# Side-chain swaps in a minibinder against a PfkB domain protein

The target was a carbohydrate kinase PfkB domain-containing protein from Bacillales, possibly just one domain of it. Its site comprised largely hydrophobic strands, flanking helices and loops bearing charged residues.

Target sequence: MSEDYIKQAKAILISGTALAKSPSREAVFVALDYARKHQVTIIFDVDYRPYTWQSEEETSIYYNLAAEKSDLIIGTREEFDMMEKLTVDGPSNDESTANKWFSHHAKIVIIKHGGEGSIAYTKDGLSHRGGHF

Starting 64-residue minibinder: MKRLSSEQIRKLLRKKLGEDPDIDDMTPDQFIALVEVLREVMEEEGREIFAFKIDGSKITPIEA

Modelled complex:
């Protein structure tokens, strides 16, 4: 992954499927470092596919590391629950989840609720269902 | 082999949504659909990372 490829961008999209194994996992984290360095927006789509991972603990570790660096995080409620499973005070609701990531680098957290639609949360405390964000 | 353009991404997005969304004024569900389209492109091209620009209402891939 070339630094020149990343620095030309306004944004990059990464998927959780790229984190499941080497060497793509390491390439993603190098790209995240380049994106941080060049102020390129990082969009992380969790996209959990359990059969690609050897354990939930390993999955949660890498998803949390990627999310910490990301400006916009997209996942299902269930995916966020899996990421939160190992914390003693792990949140079980959208607001707590979003506030956790706002304390890192995130500006927007989008939580998918299946047939109920999706909600975007912004760092200023607003939530949006079906509206502009 | 065809190179994907901003118009091809918009066409795929319209097909997925059943309507032409305003890229500058997307709902969360429309944005998720856009991300799904971009992920499909990533998978077809064997990319681990998808880098792009936004020029007005166009999403333009960065060439690897």
């Amino acid at each position: 992954m070339s630094e020149d490829y990343i620095k030309q961008a306004k944004a990059i999209l990464i998927s959780g499927t790229a984190l499941a194994k080497s060497p793509s996992r390491e390439a993603v984290f190098v790209a995240l470092d380049y994106a941080r360095k060049h102020q390129v927006t990082i969009i992380f789509d969790v996209d959990y596919r359990p059969y690609t991972w050897q354990s939930e603990e390993e999955t949660s570790i890498y998803y949390n590391l990627a999310a910490e660096k990301s400006d916009l995080i997209i996942g299902t409620r269930e995916e966020f629950d899996m990421m939160e499973k190992l914390t003693v005070d792990g949140p079980s609701n959208d607001e707590s989840t979003a506030n956790k990531w706002f304390s890192h680098h995130a500006k927007i957290v989008i939580i998918k609720h299946g047939g109920e639609g999706s909600i975007a949360y912004t760092k200023d405390g607003l939530s949006h269902r079906g509206g502009h964000f | 082999m065809k190179r994907l353009s901003s118009e091809q991404i918009r066409k795929l997005l319209r097909k997925k949504l059943g309507e032409d969304p305003d890229i500058d004024d997307m709902t969360p569900d429309q944005f998720i659909a856009l991300v799904e389209v971009l992920r499909e492109v990533m998978e077809e091209e064997g990319r681990e990372i998808f880098a792009f620009k936004i020029d007005g209402s166009k999403i333009t891939p960065i060439e690897a």

All structures and outcomes here were computed, and none was tested experimentally. Each trial modified the best design so far, called the parent. Swaps always refer to the binder, and target residues are labelled as such.

## 1. P28E+D29S+E48L+A51K

In the binder's second helix, P28 touched target S118, A120 and F133, and D29 hydrogen-bonded to target S118. Loop residue E48 met target S24, and strand residue A51 met target Y5.

Predicted binding moved sharply downward. No reliable complex emerged, so the responsible swap could not be identified.

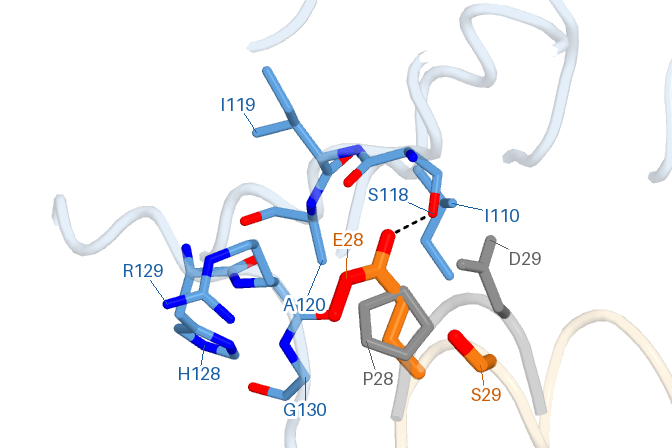
P28E and D29S near target S118 and A120, with old side chains gray, new ones orange and target residues blue. In every panel, a dashed line is a polar contact in that particular model; the text follows the consensus of the predictions, so the two can differ.

## 2. L38I+E43Y+E48D+A51Q

Helical L38 touched target L13, and E43 formed a salt bridge with target R49. E48 and A51 contacted target S24 and Y5, respectively.

Predicted affinity for this variant fell steeply. I38 kept its contact, but Y43 had no steady partner, D48 moved to target A18, and Q51 met target I12. Losing the salt bridge and A51's backbone hydrogen bond to target Y5 may both have contributed.

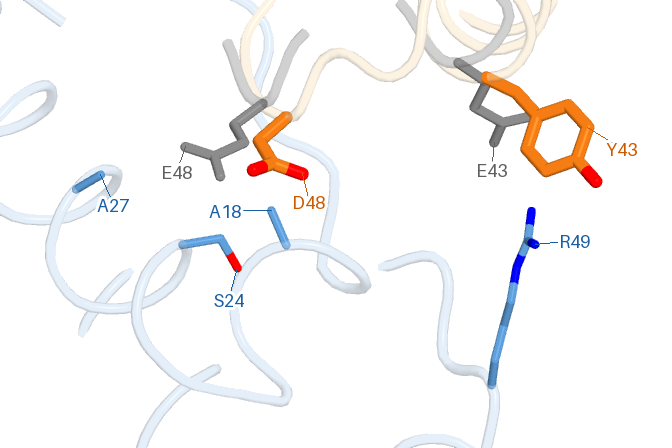
E48D and E43Y with target A18, S24 and R49.

## 3. S6N+P28A+V35S+A64Y

S6, in the first helix, had no steady target contact. P28 lay against target S118, A120 and F133, V35 against target L13, D45 and I74, and terminal A64 against target Y5.

This form performed better than the parent in the model and replaced it. S35 hydrogen-bonded to target D45, A28 touched target I110 and S118, and Y64 stayed on target Y5. N6 remained unengaged. A hydroxyl plausibly suited the nearby carboxylate better than valine did, although no swap was isolated.

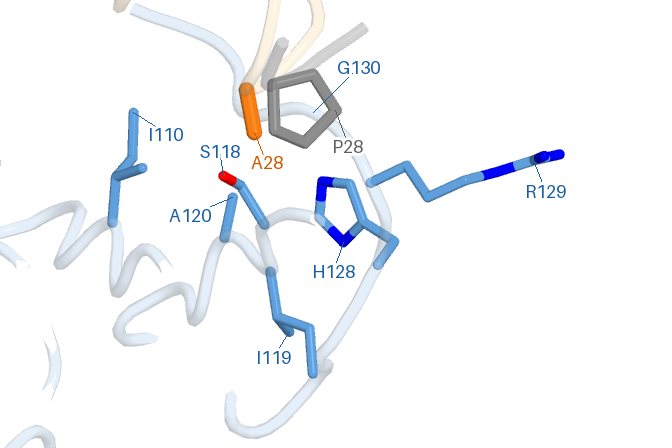
P28A near target I110, S118 and A120.

## 4. T60S

T60, in the binder's second strand, had no steady contact with the target.

With this swap, modelled binding stayed put, and the parent was kept. S60 was equally unengaged, so the missing methyl group probably mattered little.

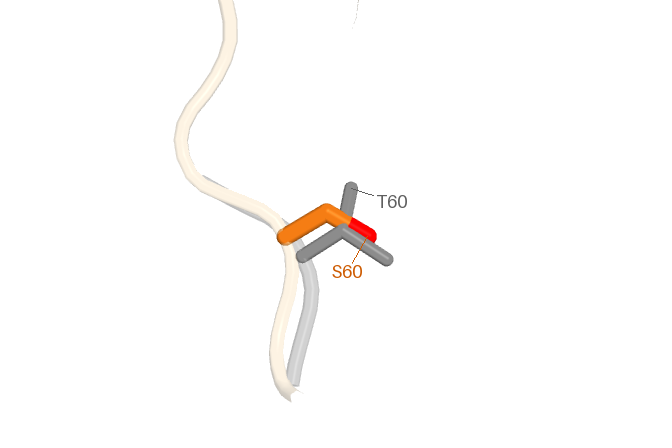
T60S, with no target residue close enough to draw.

## 5. D55V

D55, in the first strand, also lacked a steady target partner.

The binder ended up with far worse predicted binding. V55 grazed target Q8, A9 and K10, and the pose shifted, separating R39 from target S15 and breaking R47's hydrogen bond to target Y5. The aspartate may have supported the binder's own shape, which interface contacts would not reveal.

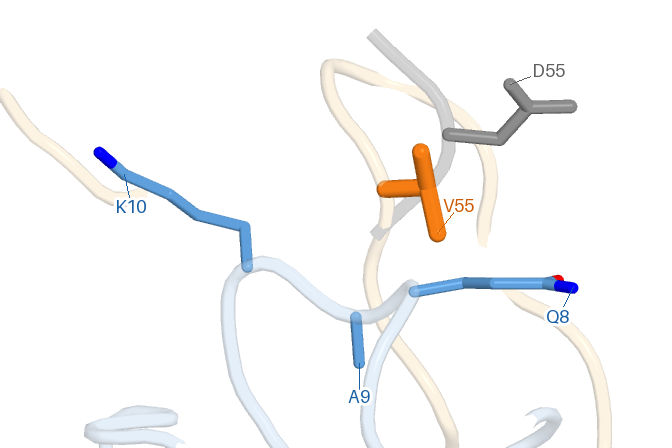
D55V near target Q8, A9 and K10, with the old binder laid onto the new pose.

## 6. E48Y

In the parent, E48 touched target A18 and S24 and hydrogen-bonded to the latter.

Predicted binding showed no clear movement, and the parent stayed. Y48 retained both contacts without the hydrogen bond, suggesting that neither that bond nor the negative charge was essential.

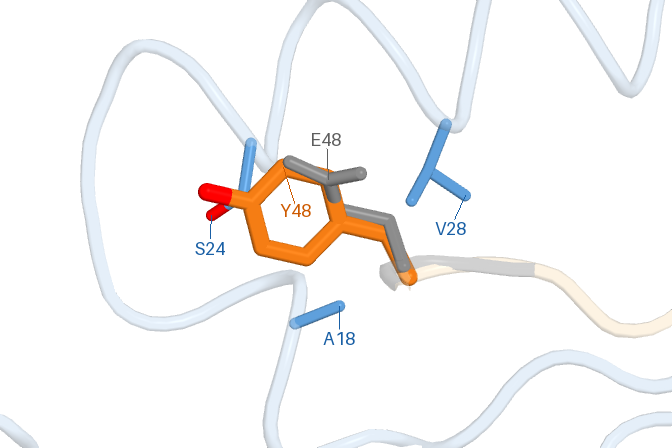
E48Y with target A18, S24 and V28.

## 7. M26L

M26, in the loop before the second helix, only brushed target G131.

Predicted affinity went up, and this variant became the parent. L26 formed a backbone-to-backbone hydrogen bond with target G131 and rested against target F133. Nearby, F31 gained contact with target G131 and L34 with target F133. The less flexible leucine probably helped seat the target's terminal segment against the binder.

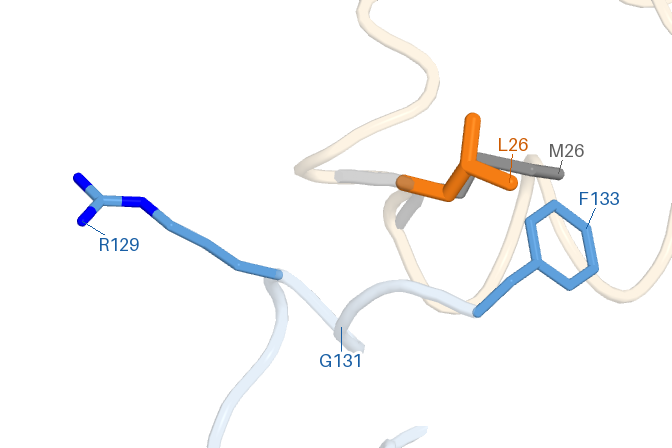
M26L with target R129, G131 and F133.

## 8. A28Y+S35F+R39K+F52M

A28 touched target S118 and A120, and S35 hydrogen-bonded to target D45. R39 formed salt bridges with target D45 and D47, while strand residue F52 contacted target A11, I43 and F133.

This form performed far worse than the parent in the model. Y28 and F35 reached more residues, and K39 kept both salt bridges. However, position 35 lost its hydrogen bond, M52 lost target I43 and F133, and L26 let go of target G131 and F133. The added bulk may have displaced the target's terminal segment.

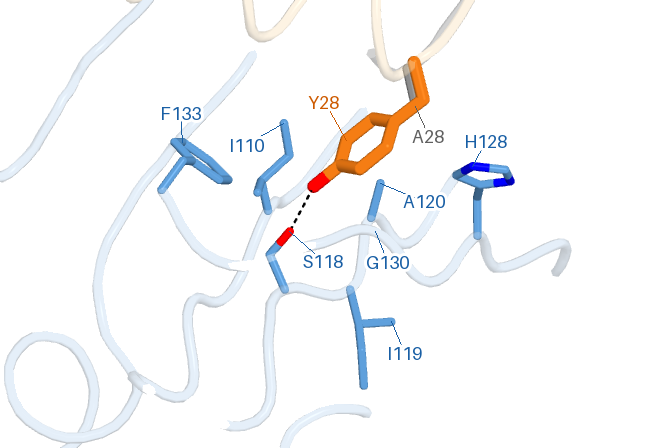
A28Y near target I110, S118 and H128, with the old binder laid onto the new pose.

## 9. I23V+E48K+I49T+E63G

All four positions lay in loops. I23 touched target F133, E48 met target A18 and S24, and E63 grazed target Y5. I49 nestled among target M1, I12, I14, V28 and A31.

With these swaps, computed binding dropped greatly. The pose changed, K48 and T49 had no steady partners, and V23 and G63 made only glancing contacts. Placing polar threonine in a hydrophobic cluster was a plausible cause, though it was not tried alone.

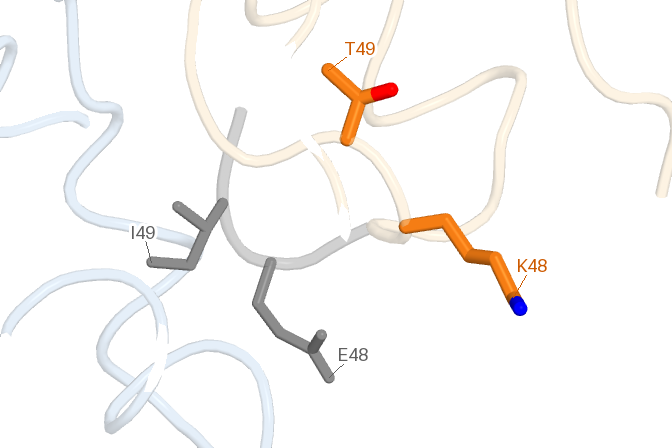
I49T and E48K, with the old binder laid onto the new pose and no target residue close enough to draw.

## 10. M42T

M42, in the second helix, rested against target L13.

The binder ended up binding far worse in the prediction. It adopted a different pose, with T42 hydrogen-bonded to target R49. Threonine was probably too short and polar to cover target L13, and the new bond did not compensate.

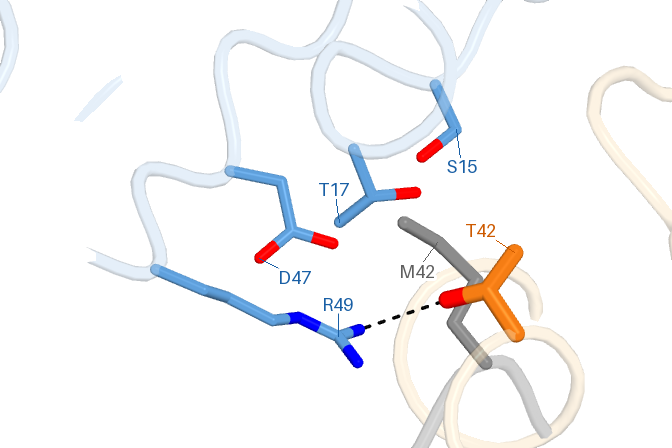
M42T near target S15, D47 and R49, with the old binder laid onto the new pose.

## 11. E43R+E48K+K53R+I62T

E43 paired with target R49, and E48 hydrogen-bonded to target S24. Strand residue K53 brushed target Q8 and K10, while I62 lay against target Y5, Q8 and A9.

Predicted binding moved downward. In a changed pose, R53 and T62 both hydrogen-bonded to target Y5, but K48 had no steady partner and R43 sat near target R49. Turning a salt bridge into a like-charge pair likely contributed.

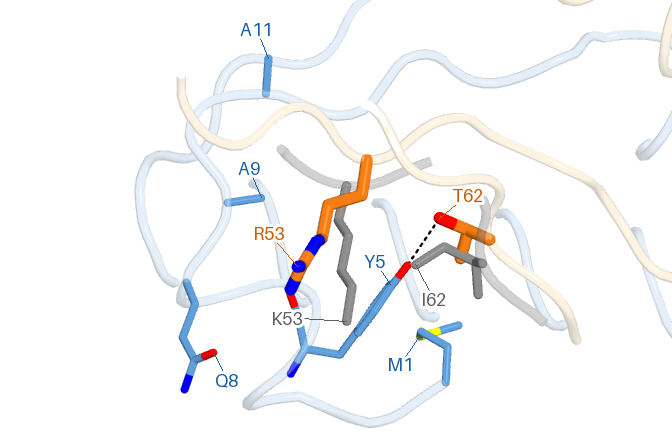
I62T and K53R near target M1, Y5 and A9, with the old binder laid onto the new pose.

## 12. I23V+D25E+F31W+K53N

I23 touched target F133. D25 skimmed target R129 and G131, as K53 did target Q8 and K10. Helical F31 sat among target L72, I108, I110, G130, G131 and F133.

Predicted affinity for this variant went down. W31 touched target I43, L72 and I110, E25 grazed target H132, and N53 hydrogen-bonded to the target backbone. Binder positions 23, 26, 31, 34 and 52 all lost target F133, suggesting that the larger ring or shorter valine disturbed that cluster.

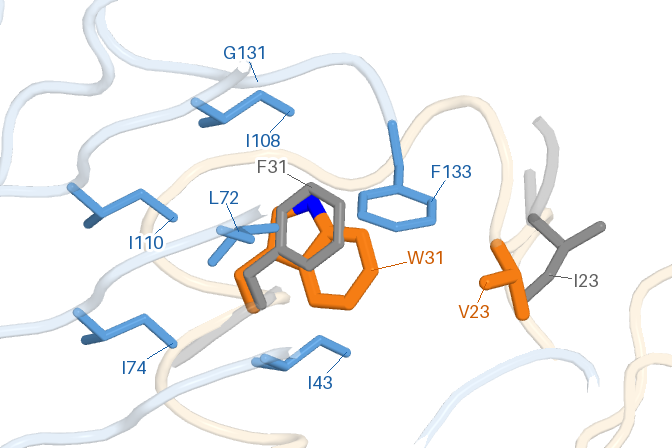
F31W and I23V with target I43, L72, I110 and F133.

## 13. L26M+A28P+S35V+Y64A

These swaps restored four starting residues. L26 had held target G131 and F133, A28 target S118 and A120, S35 target D45, and Y64 target Y5.

This form performed worse than the parent in the model. P28 and V35 touched more residues and A64 still met target Y5, but the hydrogen bonds from positions 26 and 35 disappeared. Those specific interactions were apparently worth more than the added packing.

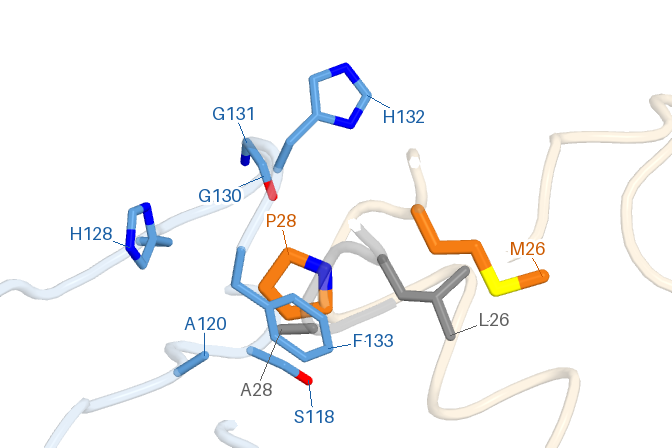
A28P and L26M near target A120, G131 and F133.

## 14. F50I

F50, in the first strand, paired with target L13 through a backbone hydrogen bond.

With this swap, modelled binding went down. In a different pose, I50 paired with target S15 instead and touched target A18, S24, A27 and V28. The phenyl ring may have helped set the strand's register, although the parent's contacts did not show how.

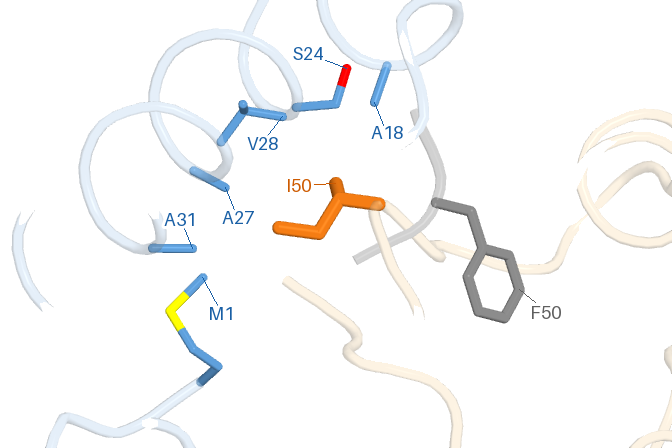
F50I near target A18, S24 and V28, with the old binder laid onto the new pose.

## 15. L26I+F31E+I54A+I62S

L26, F31 and strand residue I54 all touched target F133. F31 also met target L72, I108 and I110, and I62 lay against target Y5, Q8 and A9.

The binder ended up with much poorer predicted binding, and no dependable placement was found. A charge at hydrophobic position 31 was a likely liability, but the other swaps could have shared the cost.

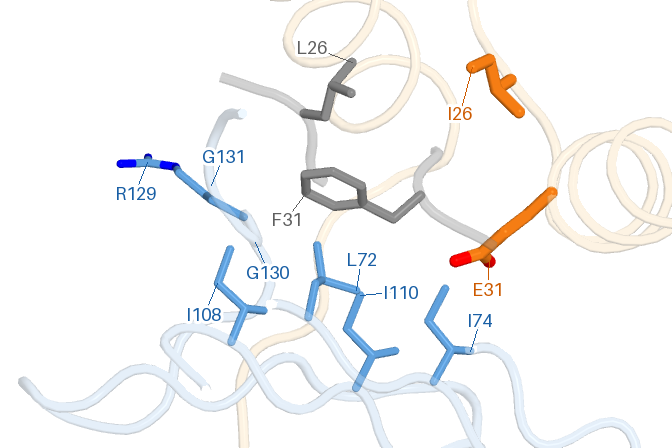
F31E and L26I near target L72, I108 and I110, with the variant laid onto the earlier design's pose.

## 16. D25E+R47P+I49V+A51G

D25 lightly touched target R129 and G131. R47 and A51 hydrogen-bonded to target Y5, and I49 occupied the cluster around target I12 and I14.

Predicted binding moved steeply downward, leaving no trustworthy pose. Proline cannot donate a hydrogen bond, valine fills less space, and glycine tends to loosen strands, so several swaps may have weakened this segment together.

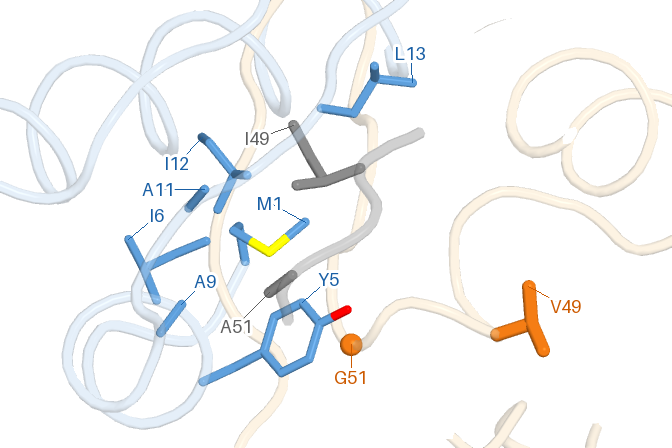
I49V and A51G near target Y5, I12 and L13, with the variant laid onto the earlier design's pose.

## 17. I54K

I54 lay against target K10 and F133.

Predicted affinity for this variant fell sharply. The pose shifted, and K54 contacted target Q8, A9 and K10. I23 and L26 lost target F133, and L26's backbone hydrogen bond broke, despite a new salt bridge between D22 and target K10. Isoleucine had probably helped enclose the target's phenyl ring, a role poorly suited to charged lysine.

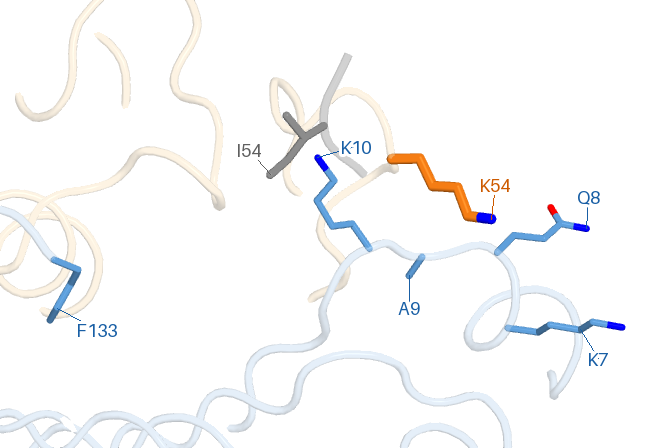
I54K with target Q8, A9, K10 and F133.

## 18. L26H+I32H+F52L+I62T

L26 and F52 touched target F133, and F52's backbone paired with target K10 and A11. Helical I32 met target I110 and K112, while I62 met target Y5, Q8 and A9.

This form performed far worse than the parent in the model, and its placement was unresolved. More polar or smaller side chains may have weakened several hydrophobic contacts at once.

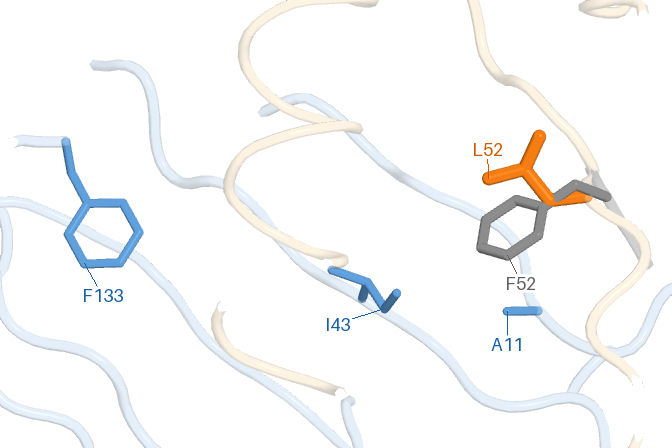
F52L with target A11, I43 and F133.

## Final design and target preferences

The best design came from trial 7 and carried S6N+M26L+P28A+V35S+A64Y. Its modelled interface was confident, and its predicted binding was far better than the starting design's.

Final sequence: MKRLSNEQIRKLLRKKLGEDPDIDDLTADQFIALSEVLREVMEEEGREIFAFKIDGSKITPIEY

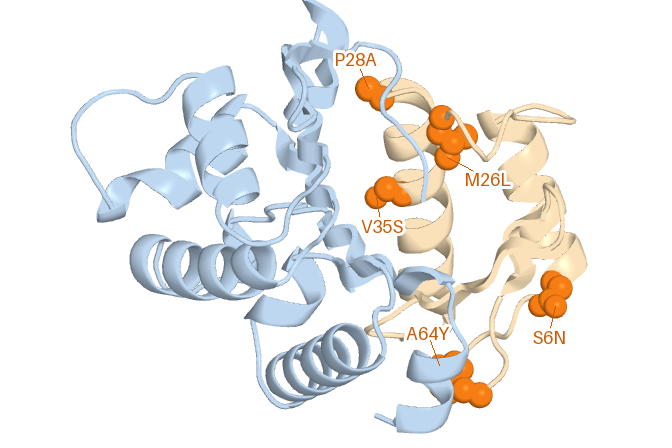
The final complex, with the target pale blue, the binder pale orange and side chains differing from the start as orange spheres.

The predictions favored hydrophobic side chains around target F133, supplied by binder I23, L26, F31, L34, F52 and I54, with L26 also bonding to the backbone of target G131. They favored long nonpolar M42 over target L13 and a strand paired through F50 and F52. Evidence from combined swaps also supported I49 in its hydrophobic cluster, small A28, and polar partners for the charged patch: S35 and R39 at target D45, and E43 at target R49.

Position 60 tolerated serine and position 48 tyrosine. The predictions argued against charged or polar residues in the hydrophobic clusters and, less directly, against bulk at positions 28 and 35 or positive charge facing target R49. They also favored keeping F50 and D55, whose replacements moved the pose even though neither side chain had an obvious target partner.